# Mutating a minibinder against a DUF695 domain-containing protein

Target sequence: MWPFSSKEPLDPKKLPVPKAWAKRKGQDPLGKPMVVRAHTGYSKFKGVTGYTHQVALAVPMVDTTREGFPNPGETDALTRIEGDICEVFEANRESLFVGTRTIPGICEFILYTRNPDAVQWKFDNDLLARVYTHRVHLKIQPDKSWSNYEKLL

Starting binder sequence: VEPLSDDEIERRLILAILWRRDNFSVPDDGDSGSSASSSASPQIYALLMEIFREYLAKYRKERR

Structure prediction before any mutation:
């Protein structure tokens, strides 16, 4: 199936893709566990046309084991934060939530957006008002080919 | 020049950690295009993670 595997971008008119989730354990550069949850519904495409920017929302965790992984109450809080992120940013399919990566002390939520300026505005004016239990840090970077999405798979 | 806020320091530290995680196996092609010596990334990542842990512990203690 992968002779030269020229994936094509998905036409955004064909959204939504079927939801499919995979969870796996990877390793960070020190060999410590990294937990990855990925929306694999995009895996057969080379991104989605027009969704040219990756959005990373980094959350330093507050209630963790010594190894830096979340205790049950922290997991519940992270689930609520994920819900808030999706509600704020996925409205009108402006952004597409594609997964999370968790390393010791940090949970990272990942989206792709067709409107990075709107993501910045919604972060400043909506998300930060909803997420009051944790600090959240935003990074937006170009990734037209979704090469960084491939790292989730 | 104003000192960076604690929040901005945390942000920059976290983003640096995540960048190093994402570029751990990538050859360093930012200068000579050589892939040699990028193996120093685990050492830098370890230092950043140590600073992060110490910063948060100290910062949380001071904010009690």
């Amino acid at each position: 199936m992968w002779p030269f595997s020229s994936k094509e971008p998905l036409d955004p008119k064909k959204l939504p893709v079927p939801k499919a989730w995979a969870k796996r354990k990877g390793q960070d550069p020190l060999g410590k566990p990294m937990v990855v949850r990925a929306h694999t519904g995009y895996s057969k495409f080379k991104g989605v046309t027009g969704y040219t920017h990756q959005v990373a929302l980094a959350v330093p965790m507050v209630d963790t084991t010594r190894e830096g992984f979340p205790n049950p109450g922290e997991t519940d809080a992270l689930t609520r934060i994920e819900g808030d992120i999706c509600e704020v940013f996925e409205a009108n399919r402006e952004s597409l939530f594609v997964g999370t990566r968790t390393i010791p002390g940090i949970c990272e939520f990942i989206l792709y957006t067709r409107n990075p300026d709107a993501v910045q505005w919604k972060f400043d004016n909506d998300l930060l008002a909803r997420v009051y239990t944790h600090r959240v840090h935003l990074k937006i970077q170009p990734d037209k080919s979704w090469s960084n999405y491939e790292k989730l798979l | 020049v104003e000192p960076l806020s604690d929040d901005e320091i945390e942000r920059r530290l976290i983003l640096a950690i995540l960048w190093r995680r994402d570029n751990f196996s990538v050859p360093d092609d930012g200068d000579s295009g050589s892939s040699a010596s990028s193996s120093a990334s685990p050492q830098i990542y370890a230092l950043l993670m140590e600073i992060f842990r110490e910063y948060l512990a100290k910062y949380r203690k001071e904010r009690r």

All structures and binding effects described here are model predictions, not experimental findings.

## Trial 1: D7Q+R21W+F24M+Y45V

In the starting binder, D7 grazed target R135 and H137. R21 lay against target P29, M34 and R101 and formed a salt bridge with E108. F24 rested on target P29, while Y45 hydrogen-bonded to target D28 and covered P29 and L30.

The variant was predicted to be a far worse binder than the start, which remained the working design. No reliable complex emerged. Losing the salt bridge and the tyrosine's hydrogen bond may both have mattered.

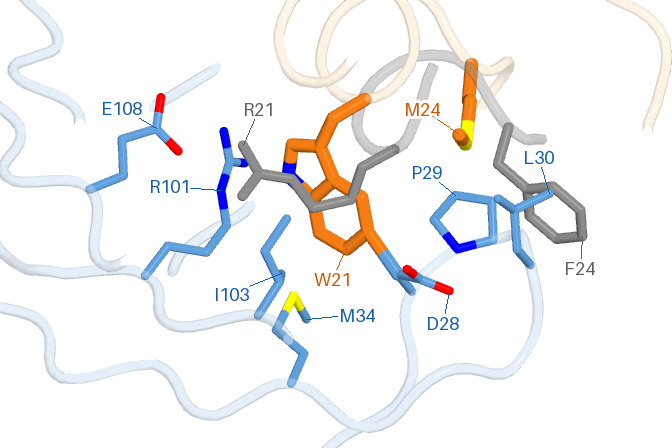
R21W and F24M near target P29, M34, R101 and E108, with old side chains gray, new ones orange and target residues blue. In every panel, a dashed line is a polar contact in that particular model; a bond that most other predictions lack is treated as absent in the text.

## Trial 2: R21F

This mutation put a neutral ring in place of the arginine paired with target E108.

R21F made for a far worse binder in the model. The ring met target D28, P29, M34, R101 and I103, and binder D22 gained a salt bridge to target K139. Neither apparently replaced the pairing with E108, suggesting that charge mattered more here than added nonpolar contact.

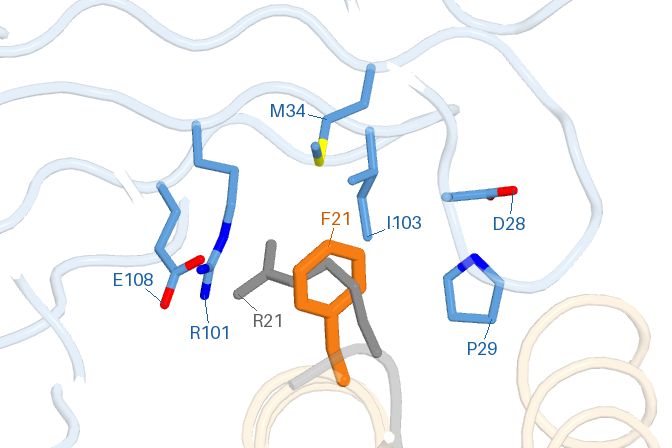
R21F among target D28, P29, M34, R101, I103 and E108.

## Trial 3: L56M

Binder L56, on the second helix, had no lasting contact with the target.

With L56M engineered in, the target was predicted to find the binder a tighter partner, and this became the working design. M56 settled against target P60, although binder R60 lost its hydrogen bond to the backbone of target M61. The longer, unbranched methionine probably reached nonpolar surface that leucine could not.

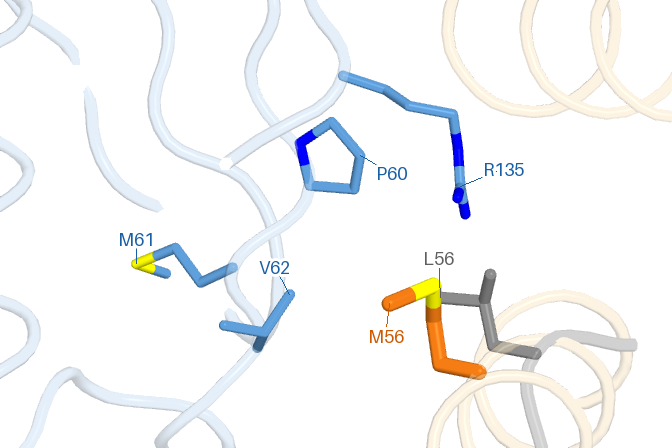
L56M beside target P60, M61 and V62.

## Trial 4: E10Q+L15A+R21L+Y55H

Binder E10 formed a salt bridge with target R135 and a hydrogen bond with H137. L15 leaned on target K139, R21 paired with target E108, and Y55 only brushed target R135.

The variant was expected to bind far more weakly than the working design, and its placement was uncertain. Removing R21 was a plausible cause, given trial 2, but the other mutations could have contributed.

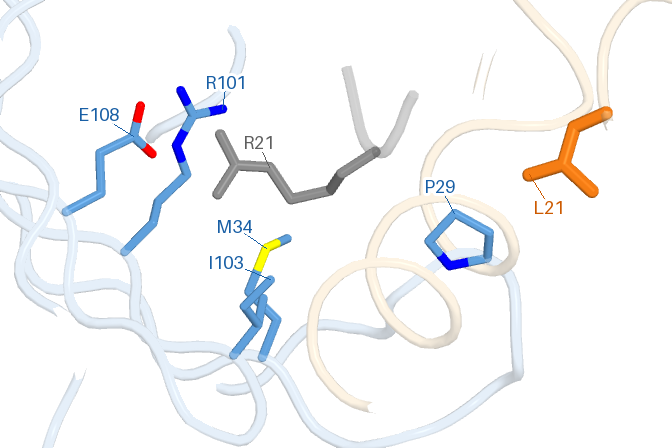
R21L near target P29, M34, R101 and E108.

## Trial 5: D22E+F24H+F52A+M56L

Binder D22 formed a salt bridge with target R101, and F24 touched target P29. F52 covered target P60, G105 and I106, with M56 also on P60.

The binder bearing these mutations was predicted to engage the target far less tightly than the working design. It found no dependable pose. Shrinking F52 while reverting M56 presumably stripped the packing around target P60.

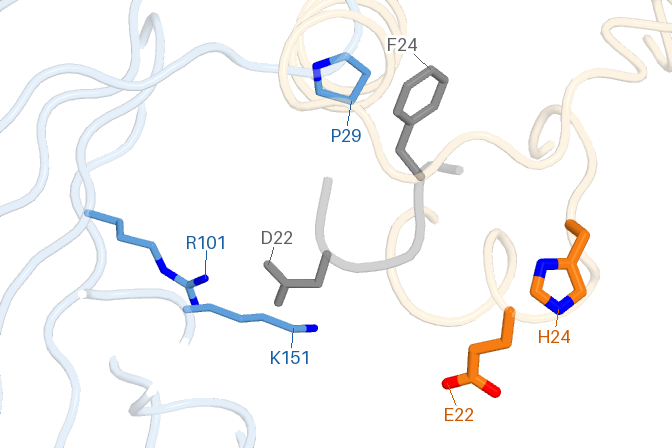
D22E and F24H near target P29, R101 and K151.

## Trial 6: D7E

Binder D7, early in the first helix, made only glancing contact with target R135 and H137.

The D7E variant was computed to be about as good a binder as the working design, so D7 stayed. Glutamate kept the charge and reached far enough to lie against target R135, but this peripheral contact evidently added little.

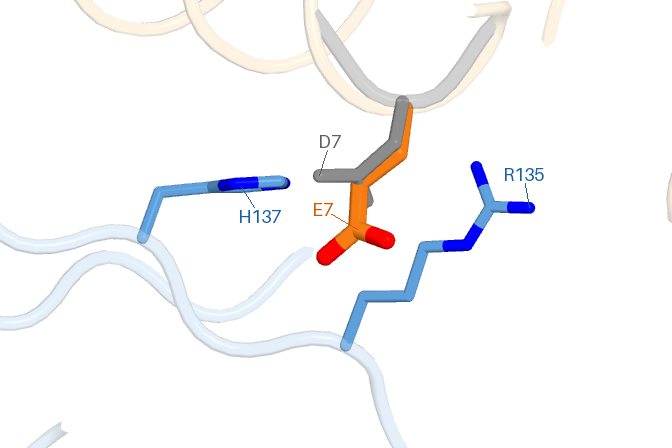
D7E beside target R135 and H137.

## Trial 7: L18F+D22N+Y45H+F52M

Binder L18 lay against target E108, and D22 paired with target R101. Y45 bonded to target D28, and F52 sat over target P60, G105 and I106.

Together, the mutations made for a far worse predicted binder, with no trustworthy pose. Both large aromatic anchors on the second helix had changed, but their share of the loss could not be separated.

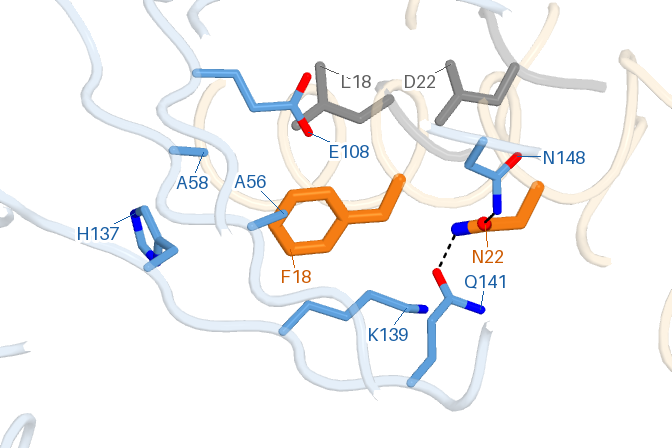
L18F and D22N with target A58, E108, H137 and K139.

## Trial 8: E10W+L18N+F24W+A46L

Binder E10 held target R135 and H137, while L18, F24 and A46 touched target E108, P29 and L30, respectively.

The target was predicted to find this variant a looser partner, and the binder docked differently. W10 lay on target A56, A58 and H137 through K139, and W24 met target K25. N18 barely reached the target, and L46 had no stable contact. The bulkier side chains may have been incompatible with the original fit.

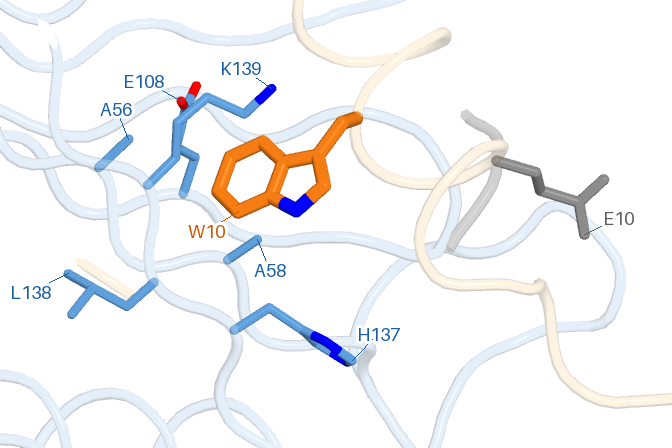
E10W against target A56, A58, H137, L138 and K139.

## Trial 9: I17F

Binder I17, on the first helix, packed against target I106.

The I17F variant was expected to bind far more weakly than the working design, and could not be placed with confidence. Both side chains are hydrophobic, so shape was the likely problem: a rigid ring may not fit where the compact isoleucine did.

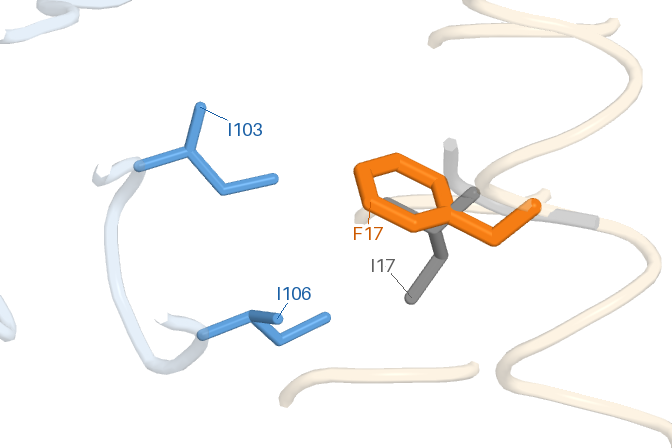
I17F beside target I103 and I106.

## Trial 10: F52G

This mutation removed the binder ring that covered target P60, G105 and I106.

The binder bearing F52G engaged the target far less tightly in the prediction, with no well-defined complex. Glycine probably left that nonpolar patch uncovered, and its flexibility may also have loosened the second helix.

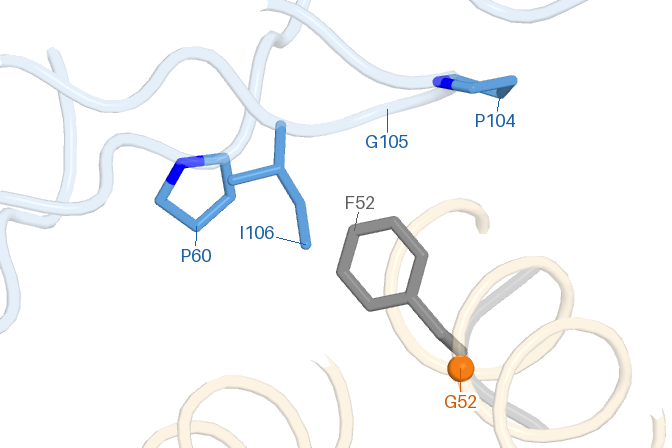
F52G opposite target P60, P104, G105 and I106.

## Trial 11: E10P+R21A+F52M+R63F

Binder E10 and R21 formed salt bridges with target R135 and E108, respectively. F52 occupied the patch around target I106, and R63 skimmed target V62 and T133.

This variant was predicted to be a far worse binder than the working design, and its pose was unresolved. It altered two positions already found sensitive, 21 and 52, and its proline could have distorted the first helix.

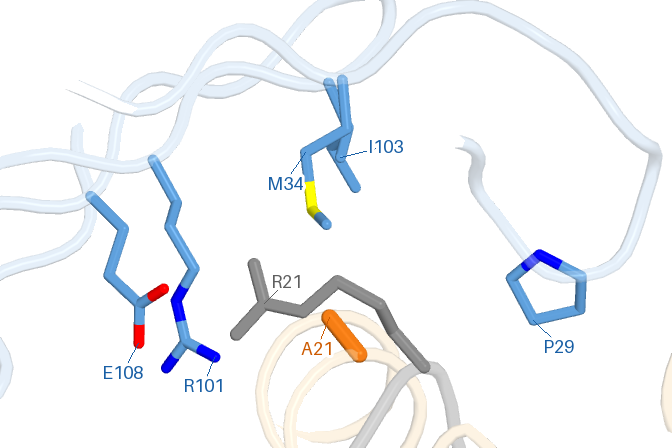
R21A near target P29, M34, R101 and E108.

## Trial 12: E10D+R11F+R21N+F52L

Binder E10 and R11 both contacted target H137, and R11 also hydrogen-bonded to the backbone of target L138. R21 paired with target E108, and F52 lay on target P60, G105 and I106.

The combination made for a far worse binder in the model, without a credible pose. Asparagine lacks arginine's reach and charge, and leucine offers less surface than phenylalanine, though neither mutation was isolated.

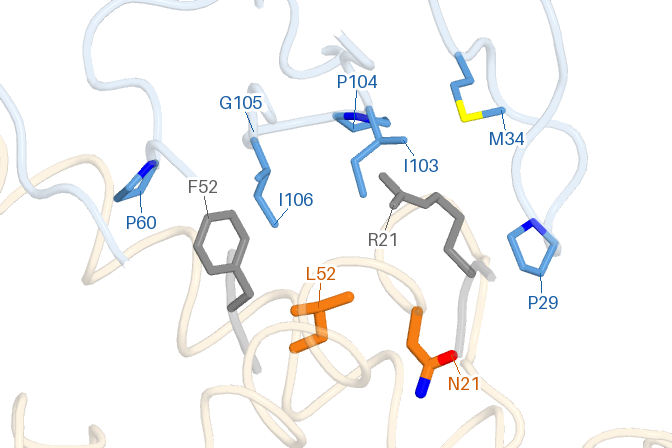
R21N and F52L near target P29, M34, P60 and I106.

## Trial 13: E10S+W19D+V26D+Y59Q

Binder E10 bonded to target R135 and H137, and Y59 lay against target R135 and hydrogen-bonded to it. W19 scarcely touched target K139, and V26, in the loop, had no steady contact.

With these mutations, the target was predicted to find the binder a tighter partner, and all four entered the working design. S10 retained a hydrogen bond to target H137, and binder I14 gained contact with that histidine. Q59 only brushed target R135, neither new aspartate made lasting contact, and binder D22 lost its salt bridge to target R101. The contacts did not readily explain the gain, but the salt bridges of E10 and D22 appeared dispensable here.

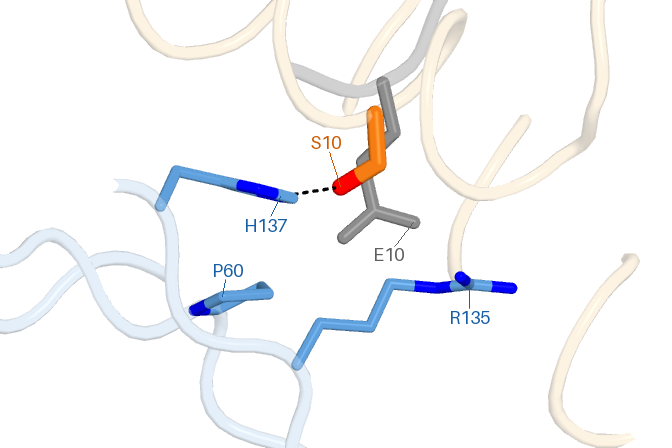
E10S near target P60, R135 and H137.

## Trial 14: D6W+R11I+I14V+L18I

Binder D6 grazed target R135, and R11 lay on target H137. I14 contacted target P60, I106 and H137, and L18 met target E108.

The variant was expected to bind far more weakly than the working design, and its pose shifted. I11 took over the former partners of I14, V14 barely reached target I103, I18 moved to target P29, R101 and I103, and W6 made no stable contact. Despite new contacts elsewhere, binder S10 lost target H137 and binder I17 lost target I106. The first helix seemed to have slipped out of register.

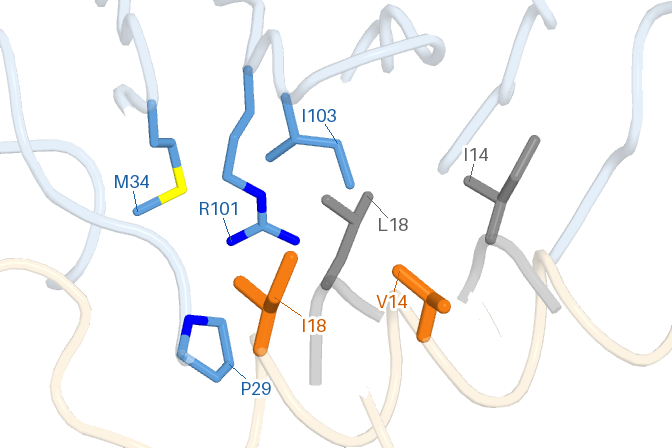
L18I and I14V near target P29, M34, R101 and I103.

## Trial 15: Y55F

Binder Y55, on the second helix, made only marginal contact with target R135.

The binder bearing Y55F was predicted to engage the target more tightly and became the working design. F55 touched R135 just as lightly, so the contacts offered no explanation. Removing the hydroxyl might have improved packing within the binder.

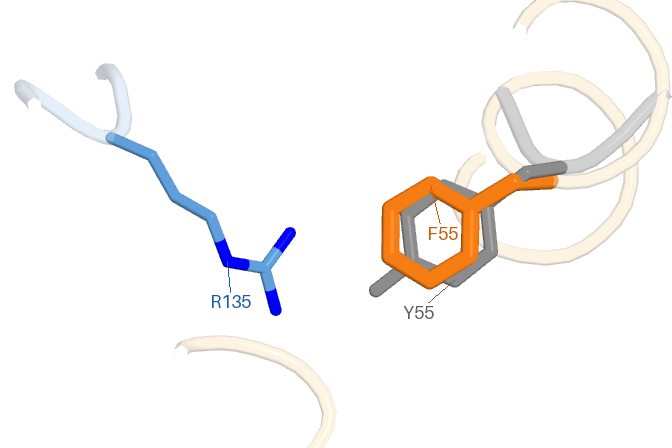
Y55F beside target R135.

## Trial 16: D7T+P42D+Y45V+F52Q

Binder D7 now formed a salt bridge with target R135. P42 skimmed target P29 and L30, Y45 covered both and bonded to target D28, and F52 lay over the patch around target I106.

The variant was computed to be a far worse binder than the working design, with no reliable placement. Valine could not supply the tyrosine's hydrogen bond, and polar glutamine probably suited the nonpolar patch poorly.

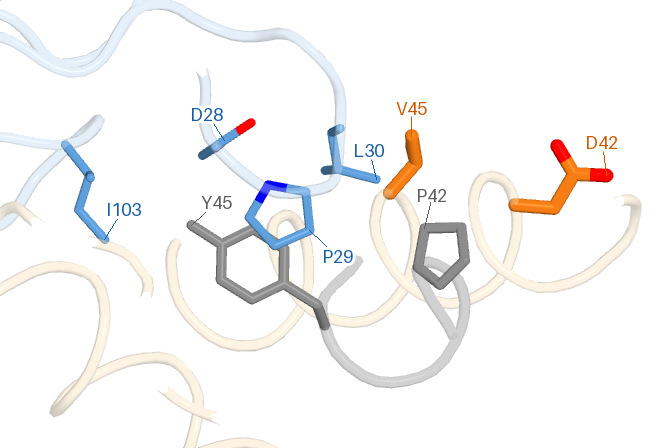
Y45V and P42D near target D28, P29 and L30.

## Trial 17: L18V+F24Y+Q59P+R63T

Binder L18 touched target E108, and F24 touched target P29. Q59 now hydrogen-bonded to target R135, and R63 sat near that like-charged residue.

These mutations made for a far worse predicted binder, whose pose was uncertain. Proline may have disrupted the second helix, or the shorter valine may have left a gap.

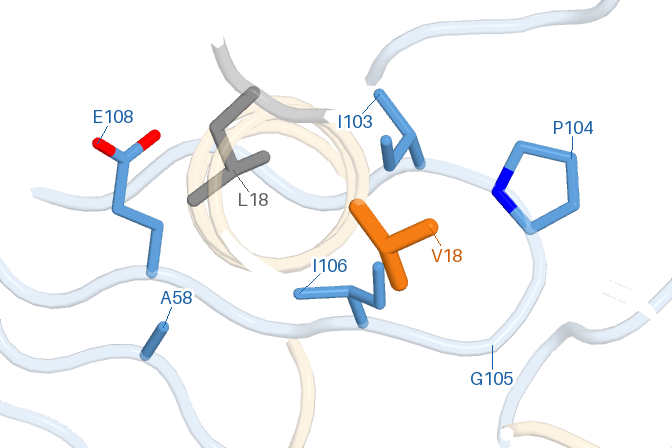
L18V near target A58, I106 and E108.

## Trial 18: I14V

Binder I14 sat against target P60, I106 and H137.

The target was predicted to find the I14V variant an essentially unchanged partner, so I14 was retained. Valine lost contact with target P60 but kept I106 and H137, which apparently sufficed. This mutation alone was therefore unlikely to explain trial 14.

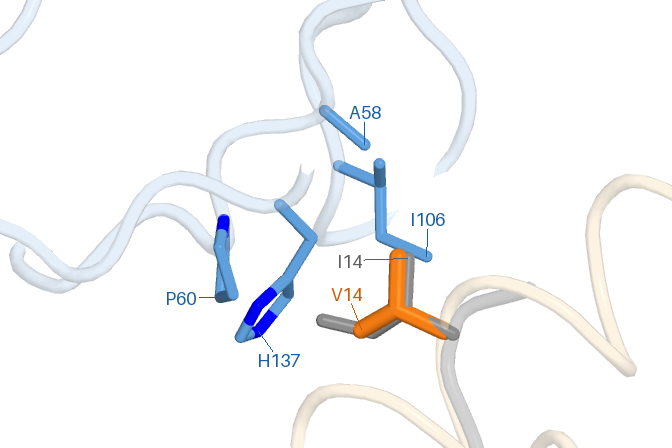
I14V among target A58, P60, I106 and H137.

## What the predictions favor

The best design was that of trial 15, carrying E10S+W19D+V26D+Y55F+L56M+Y59Q. It was predicted to bind far better than the start, with a confidently modelled interface.

Final binder sequence: VEPLSDDEISRRLILAILDRRDNFSDPDDGDSGSSASSSASPQIYALLMEIFREFMAKQRKERR

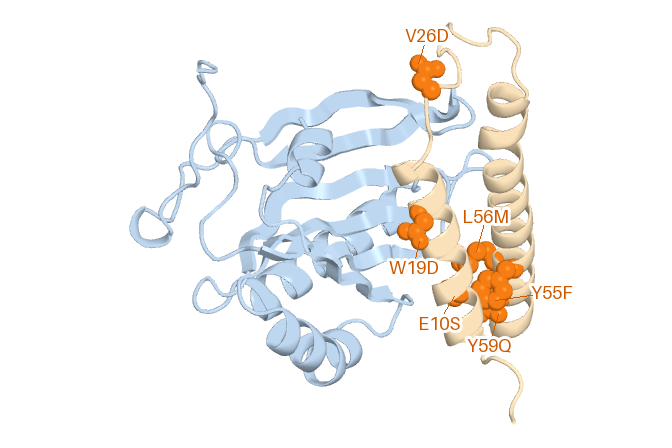
The final complex, with the target pale blue, the binder pale orange and side chains that differ from the start as orange spheres.

The predictions favored well-fitted hydrophobic side chains over target P60, G105 and I106: phenylalanine at binder position 52, isoleucine at 17, methionine at 56, and isoleucine or valine at 14. They also favored arginine at 21, paired with target E108. Binder Y45, bonded to target D28 and covering P29 and L30, seemed worth keeping, as did L18, although neither was mutated alone.

Around target R135 and H137 there was more latitude, with room for either acidic residue at binder position 7, serine at 10 and glutamine at 59. Phenylalanine was preferred to tyrosine at 55. The clearest changes to avoid were a ring at 17, a neutral ring at 21 and removal of the side chain at 52. Every variant that replaced R21 or F52 was predicted to bind far worse.